# Exploring a nanobody interface with a bacterial mercury transporter

Target, a bacterial mercury transporter: MTAIKVEGMSCEHCVQSVTKALESIPGLENIHVDLQKKQAQFTAKGPISMDLVHQAIRKIGFESSDMDS

Starting nanobody, numbered sequentially along the chain: QLQLVESGGGLVQAGGSLRLSCTASGRADNMGWFRQGPGKEREFVALIAVSSGRTYYADSVKGRFTISRDNAKNTLYLQMNSLKSEDTAVYYCAAYLFDDSSGKYTVYWGKGTRVTVSS

This is the structural model for those sequences.
């Protein structure tokens, strides 16, 4: 289970947009975006490219960072 | 619309090396290699993030395969060393381009290049 911070989400429509963007990344599974925790959680069948993840979220207008920050 | 052309596949003995190339017709946000062995599903091999240069590898190829990119030529490489029979597959180049209008990635695939590793 991998989790990331997602800042700037204010409504369910934002959650749906983040979910859609992450679902387009091959190999990502079990995607859950949590508005209150400001997080997205997911698993993968192999190594996860965090560049793809952060880029997708930033491209749709939100801030994205690793949890260890 | 983004076109990918792979080359470099062939027959090689176990322990040998091959270098695959993939030329893209335009820019991509990320590029990588997948492979599909006989009777198996397509699996991830390696990925490079274009802007950061960061690389990612499947555990099965770490230490043996190296992904790289020539930004000036829009060309992706996969250096495959210490090849094993388990590496026999069709290798596909992939390019990820984020589509602002749909809010998601579009993934473009090449036609694949066959690699056969004999014992």
């Amino acid at each position: 289970m991998t989790a990331i911070k997602v800042e700037g989400m204010s409504c369910e429509h934002c959650v749906q947009s983040v979910t859609k963007a992450l679902e387009s990344i091959p190999g990502l599974e079990n995607i859950h975006v949590d508005l209150q925790k400001k997080q997205a959680q997911f698993t993968a069948k192999g190594p996860i490219s965090m560049d793809l993840v952060h880029q997708a979220i930033r491209k749709i207008g939100f801030e994205s960072s690793d949890m260890d920050s | 619309q983004l076109q990918l052309v792979e080359s470099g596949g062939g027959l090689v003995q176990a322990g040998g090396s091959l270098r695959l190339s993939c030329t893209a017709s335009g820019r991509a946000d990320n590029m990588g290699w997948f492979r599909q062995g006989p009777g198996k599903e397509r699996e991830f091999v390696a990925l490079i993030a274009v802007s950061s240069g960061r690389t990612y590898y499947a555990d099965s190829v770490k230490g043996r395969f190296t992904i790289s990119r020539d930004n000036a030529k829009n060309t992706l490489y996969l250096q495959m060393n210490s090849l094993k029979s388990e590496d026999t597959a069709v290798y596909y180049c992939a390019a990820y381009l984020f589509d602002d209008s749909s809010g998601k990635y579009t993934v473009y695939w090449g036609k694949g290049t066959r690699v056969t590793v004999s014992s």

All structures and outcomes here are computed predictions, and none has been tested experimentally.

## Trial 1: Phe98Ile/Tyr105Leu

Problem: In the binder's CDR3 loop, Phe98 rests on target Ala56, Lys59 and Ile60. Binder Tyr105 contacts target Ile25, Leu52 and Ala56, with backbone-mediated hydrogen bonds to Ser24 and Leu52. What happens when both become aliphatic?

Solution: The variant is a poorer predicted binder than the starting design, which remains the current lead. It cannot be placed reliably on the target, so its new contacts are unknown. One or both rings may provide packing that smaller side chains cannot.

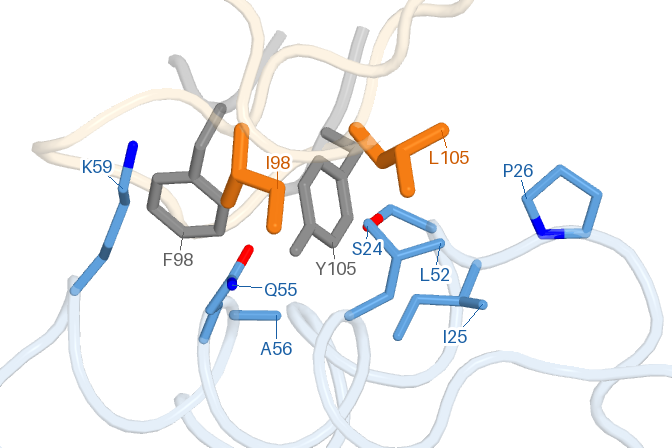
Phe98Ile/Tyr105Leu near target Ile25, Leu52 and Ala56, with old side chains in gray, new ones in orange and target residues in blue. Dashes in these pictures mark polar contacts in a single prediction; the text goes by what most predictions agree on, which may be fewer bonds.

## Trial 2: Gly103Trp

Problem: Binder Gly103, in CDR3, only grazes target Lys20, Ala21 and Ile60. How does a bulky tryptophan fare here?

Solution: It makes a poorer predicted binder, with no dependable pose. The loop may need glycine's small size or backbone freedom.

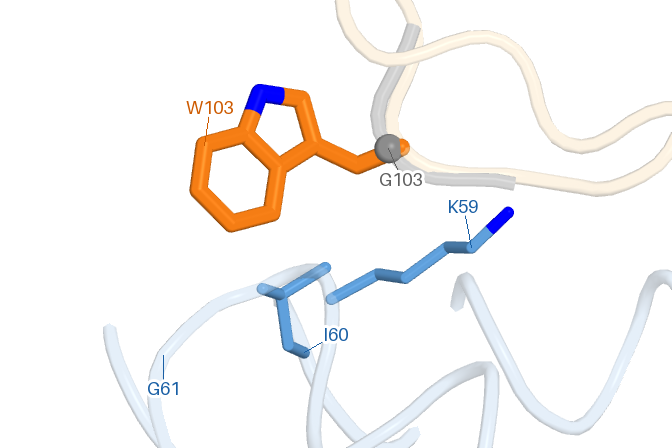
Gly103Trp beside target Lys59, Ile60 and Gly61.

## Trial 3: Ser52Asn/Phe98Glu

Problem: Binder Ser52, in CDR2, hydrogen-bonds to target Asp51, while binder Phe98 covers target Ala56, Lys59 and Ile60. What do an amide and an acid do in their places?

Solution: The result is a far poorer predicted binder whose placement is uncertain. Burying a charge against a largely nonpolar patch is a plausible cost, though Ser52Asn may contribute.

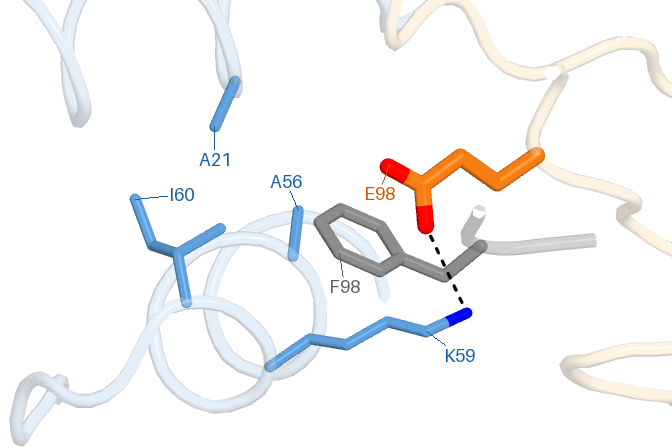
Phe98Glu with target Ala21, Ala56, Lys59 and Ile60.

## Trial 4: Ala49Arg/Tyr56His

Problem: Binder Ala49 touches target Asp51. Binder Tyr56, at the edge of CDR2, hydrogen-bonds to that aspartate and lies against target Ile48 and Ser49. How do arginine and histidine compare?

Solution: Together they give a far poorer predicted binder, without a clear binding geometry. Arginine could in principle pair with the aspartate, but may be too large for alanine's spot. Histidine's share is unknown.

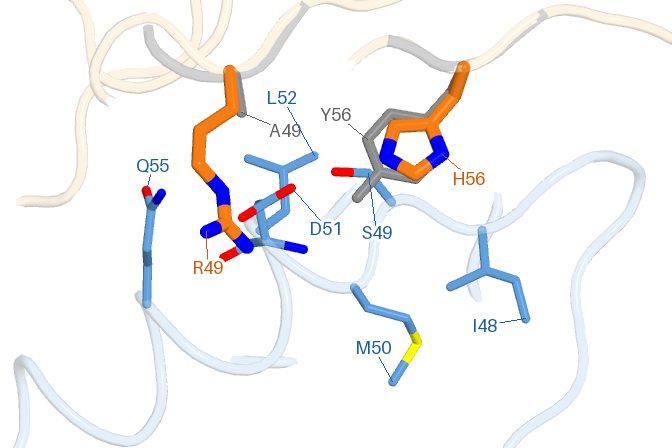
Ala49Arg/Tyr56His overlaid on the earlier pose, near target Ile48, Ser49 and Asp51.

## Trial 5: Phe98Gly/Val107Trp

Problem: Binder Phe98 meets the target helix at Ala56, Lys59 and Ile60, and binder Val107 sits on target Pro26. What if CDR3 loses a ring at the first site and gains one at the second?

Solution: This is a far poorer predicted binder, and its contacts cannot be assigned. Glycine may leave a gap, tryptophan may crowd the proline, or both.

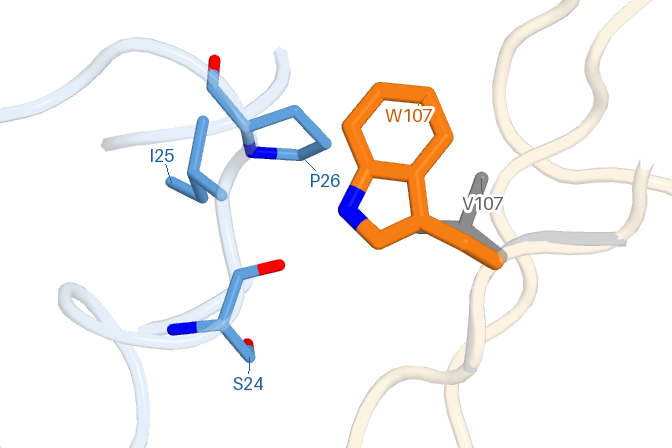
Val107Trp overlaid on the earlier pose, near target Ser24, Ile25 and Pro26.

## Trial 6: Leu47Val

Problem: Binder Leu47, at the base of CDR2, leans on target Leu52. Does shortening it matter?

Solution: Valine yields a poorer predicted binder with an unresolved pose. It is still hydrophobic, but probably reaches the target leucine less well.

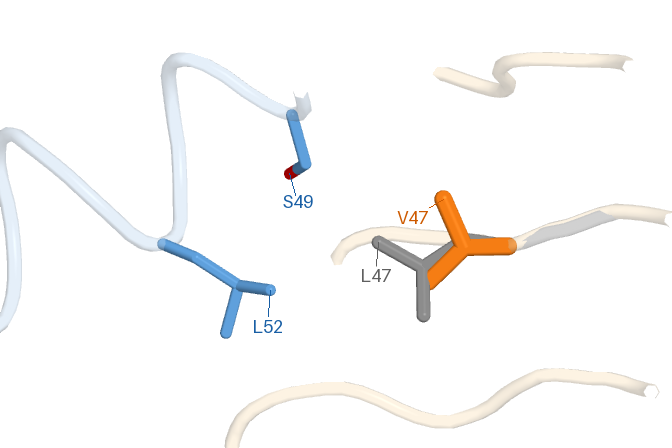
Leu47Val overlaid on the earlier pose, near target Ser49 and Leu52.

## Trial 7: Tyr56Met/Tyr96Ala

Problem: Binder Tyr56 contacts target Ile48, Ser49 and Asp51, while binder Tyr96, in CDR3, spans target Pro26 and Leu52. What follows from replacing both rings?

Solution: A far poorer predicted binder emerges, with no reliable placement. Alanine probably cannot bridge those two nonpolar residues, although either substitution could be responsible.

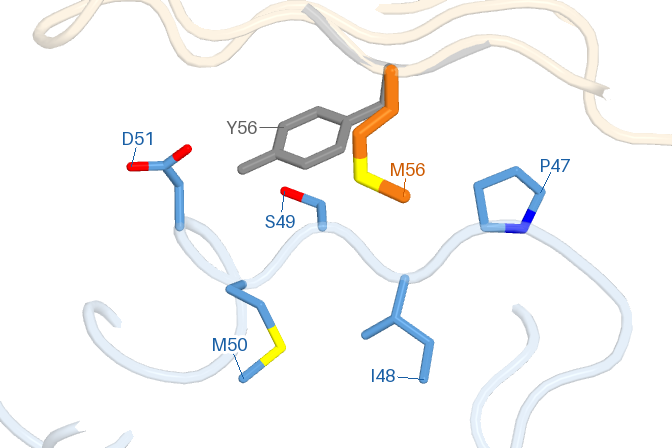
Tyr56Met overlaid on the earlier pose, near target Pro47, Ile48, Ser49 and Asp51.

## Trial 8: Asn30Ile/Tyr96Arg

Problem: Binder Asn30, in CDR1, touches target Leu52 and hydrogen-bonds to target Gln55. Binder Tyr96 lies on target Pro26 and Leu52. What if the first turns hydrophobic and the second charged?

Solution: The pair makes a far poorer predicted binder that has no well-defined pose. Arginine may suit the nonpolar surface badly, but its effect cannot be separated from isoleucine's.

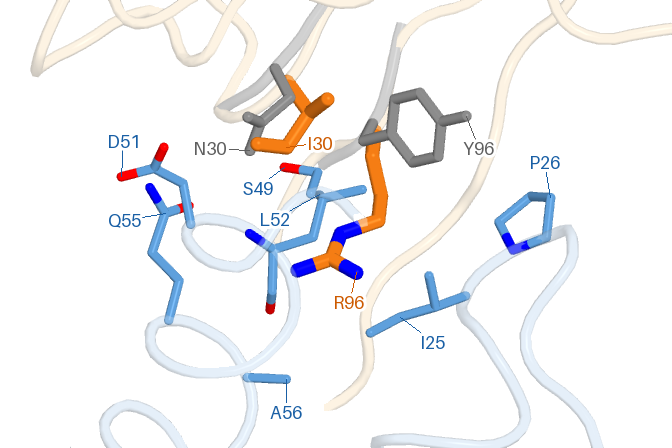
Asn30Ile/Tyr96Arg overlaid on the earlier pose, near target Pro26, Leu52 and Gln55.

## Trial 9: Gly103Asp

Problem: Binder Gly103 brushes target Lys20, Ala21 and Ile60. How does a negative charge fare near that lysine?

Solution: Aspartate gives a far poorer predicted binder, with no trustworthy contacts to inspect. Since tryptophan also loses ground, the likely issue is giving up glycine in this turn.

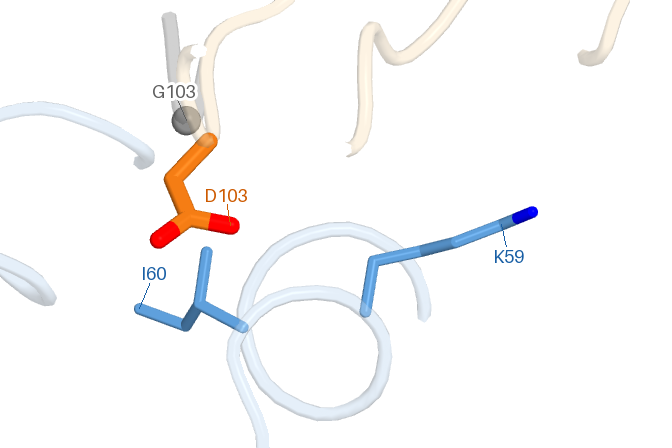
Gly103Asp overlaid on the earlier pose, near target Lys59 and Ile60.

## Trial 10: Lys104Gly/Tyr105Met

Problem: Binder Lys104 lies along target Lys20 and Ser24, and binder Tyr105 nestles among target Ser24, Ile25, Leu52 and Ala56. What do glycine and methionine change?

Solution: The design becomes a far poorer predicted binder of uncertain orientation. Lost side-chain packing and a floppier CDR3 are both possible causes.

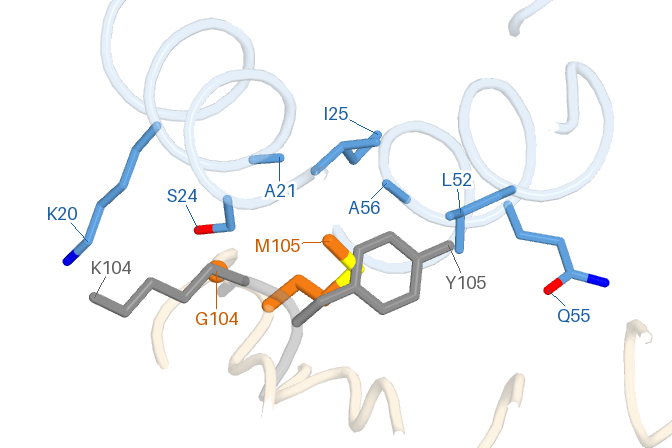
Lys104Gly/Tyr105Met with target Lys20, Ser24, Ile25 and Leu52.

## Trial 11: Gly103Asp/Thr106His

Problem: Binder Gly103 skims target Lys20, Ala21 and Ile60, whereas binder Thr106 makes no consistent target contact. How does aspartate at 103 behave alongside histidine at 106?

Solution: It is again a far poorer predicted binder without a settled pose. Gly103Asp alone causes a large loss, and histidine does not rescue it.

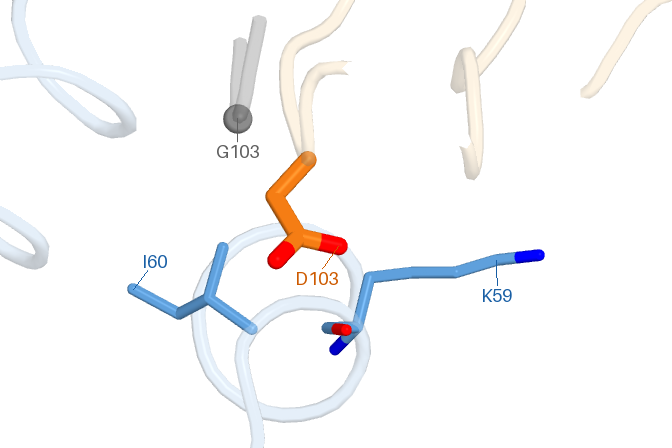
Gly103Asp overlaid on the earlier pose, beside target Lys59 and Ile60.

## Trial 12: Tyr56Phe/Gly103Glu

Problem: Binder Tyr56 hydrogen-bonds to target Asp51, and binder Gly103 lightly touches target Lys20, Ala21 and Ile60. What comes of removing the hydroxyl and adding a glutamate?

Solution: This too is a far poorer predicted binder, and its interface is unclear. That fits a preference for glycine at 103, although Tyr56Phe may add to the loss.

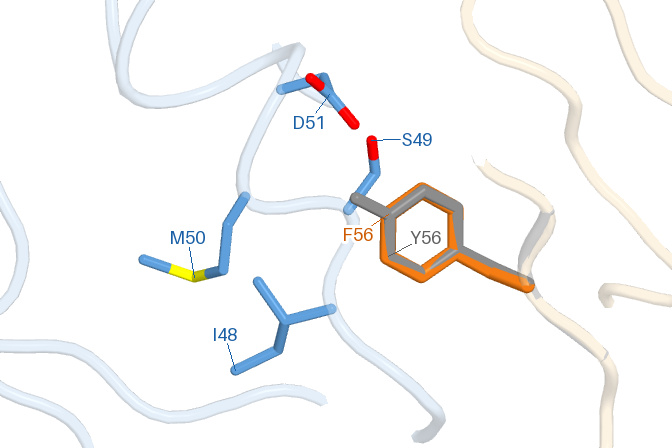
Tyr56Phe overlaid on the earlier pose, near target Ile48, Ser49 and Asp51.

## Trial 13: Tyr56Phe/Lys104Ser

Problem: Binder Tyr56 meets target Ile48, Ser49 and Asp51, and binder Lys104 meets target Lys20 and Ser24. What happens when both are trimmed?

Solution: The outcome is a far poorer predicted binder that cannot be positioned with confidence. Losing the hydrogen bond to target Asp51 while keeping a bulky ring may be costly, as may losing the lysine's packing.

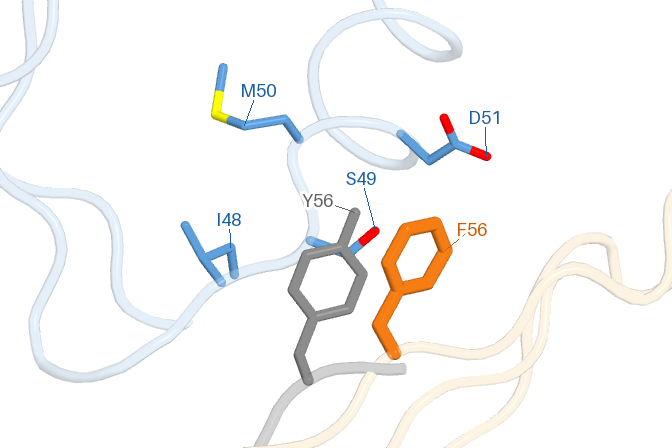
Tyr56Phe with target Ile48, Ser49, Met50 and Asp51.

## Trial 14: Phe98Arg

Problem: Binder Phe98 presses against target Ala56, Lys59 and Ile60. How does arginine compare?

Solution: This single substitution makes a far poorer predicted binder, with no credible pose. A positive charge probably suits neither the nonpolar patch nor the target lysine. All four replacements tried here are consistent with a need for the aromatic ring.

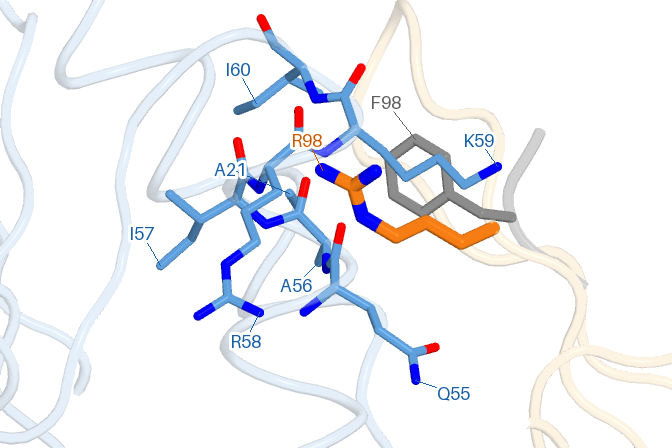
Phe98Arg overlaid on the earlier pose, near target Ala56, Lys59 and Ile60.

## Trial 15: Arg54Asn/Tyr56Thr

Problem: Binder Arg54, in CDR2, forms a salt bridge with target Asp51. Binder Tyr56 hydrogen-bonds to the same residue and contacts target Ile48 and Ser49. What do two smaller polar residues do?

Solution: They give a better predicted binder, which becomes the current lead. Binder Asn54 touches and hydrogen-bonds to target Asp51, and binder Thr56 rests on target Pro47. Elsewhere, binder Phe98 gains contact with target Ala21, while binder Lys104 loses target Lys20.

Compact side chains may fit this stretch more closely while still giving the aspartate a polar partner. Neither substitution is tested alone, so the gain belongs to the pair.

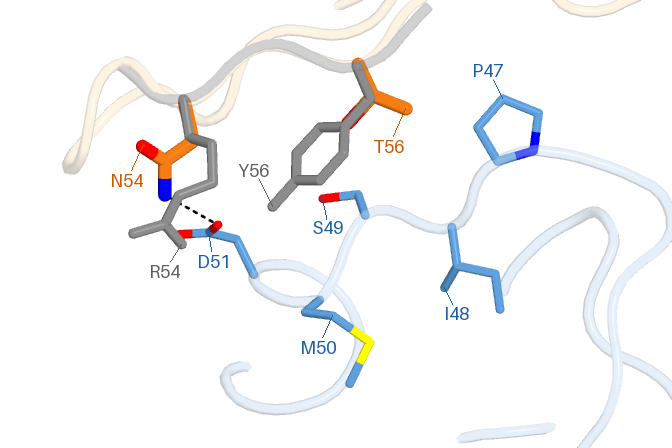
Arg54Asn/Tyr56Thr with target Pro47, Ile48, Ser49 and Asp51.

## Trial 16: Tyr105Arg

Problem: In the current lead, binder Tyr105 still sits among target Ile25, Leu52 and Ala56 and hydrogen-bonds to target Ser24 and Leu52. What does arginine do here?

Solution: It produces a far poorer predicted binder, so tyrosine stays. No reliable pose is available, but putting a charge in this hydrophobic site is a likely penalty.

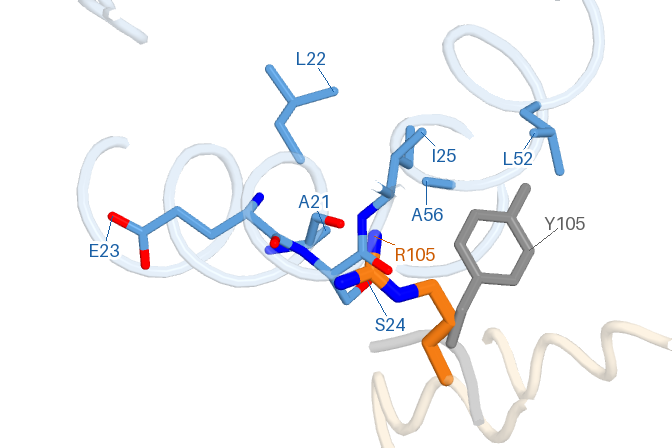
Tyr105Arg overlaid on the earlier pose, near target Ser24, Ile25, Leu52 and Ala56.

## Trial 17: Asn30Phe

Problem: Binder Asn30 touches target Leu52 and hydrogen-bonds to target Gln55. What if an aromatic ring replaces its amide?

Solution: The variant is a better predicted binder and takes over as the current lead. Binder Phe30 lies across target Asp51, Leu52 and Gln55. That glutamine gains a contact with binder Asp29 and a hydrogen bond with binder Tyr105, and binder Thr56 now reaches target Ser49. Binder Leu47, Ala49 and Phe98 lose their contacts with target Leu52, Asp51 and Ala21, respectively.

The ring probably covers more of the helix, while Tyr105 makes up for the lost hydrogen bond. The earlier loss with isoleucine here could reflect its shape or the accompanying Tyr96Arg.

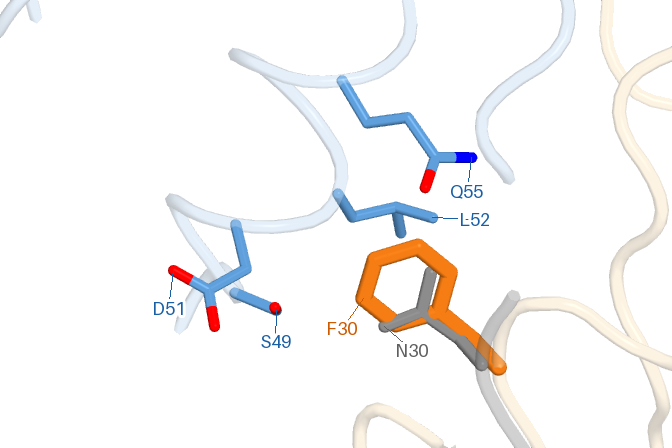
Asn30Phe with target Ser49, Asp51, Leu52 and Gln55.

## What this target wants from a binder

The best design carries Asn30Phe/Arg54Asn/Tyr56Thr. It is a far better predicted binder than the start, with an interface modelled at moderate confidence.

Final sequence: QLQLVESGGGLVQAGGSLRLSCTASGRADFMGWFRQGPGKEREFVALIAVSSGNTTYADSVKGRFTISRDNAKNTLYLQMNSLKSEDTAVYYCAAYLFDDSSGKYTVYWGKGTRVTVSS

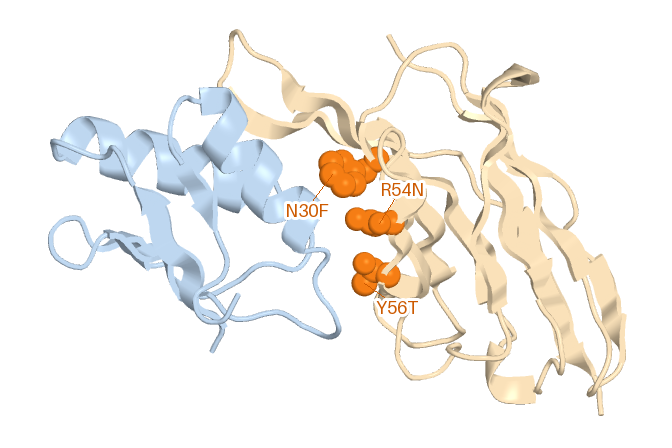
The final complex, with the target in pale blue, the binder in pale orange and the side chains changed by Asn30Phe/Arg54Asn/Tyr56Thr as orange spheres.

The predictions favor aromatic side chains along the target helix from Asp51 to Ile60. Binder Phe30, Tyr96 and Tyr105 surround target Leu52, and binder Phe98 covers target Ala56, Lys59 and Ile60. Alongside them, binder Ser102 and Lys104 meet the target's Lys20 to Ser24 stretch, and the small, hydrophobic binder Val107 sits on target Pro26.

Around CDR2, they favor a compact polar pair, with binder Asn54 hydrogen-bonding to target Asp51 and binder Thr56 against target Pro47 and Ser49. With that pair in place, the salt bridge appears dispensable.

They argue against arginine at binder positions 98 and 105, against replacing binder Gly103 and, at least in the starting design, against shortening binder Leu47. Other replacements of the binder's rings at 96, 98 and 105 also look unfavorable, though that evidence comes only from paired substitutions.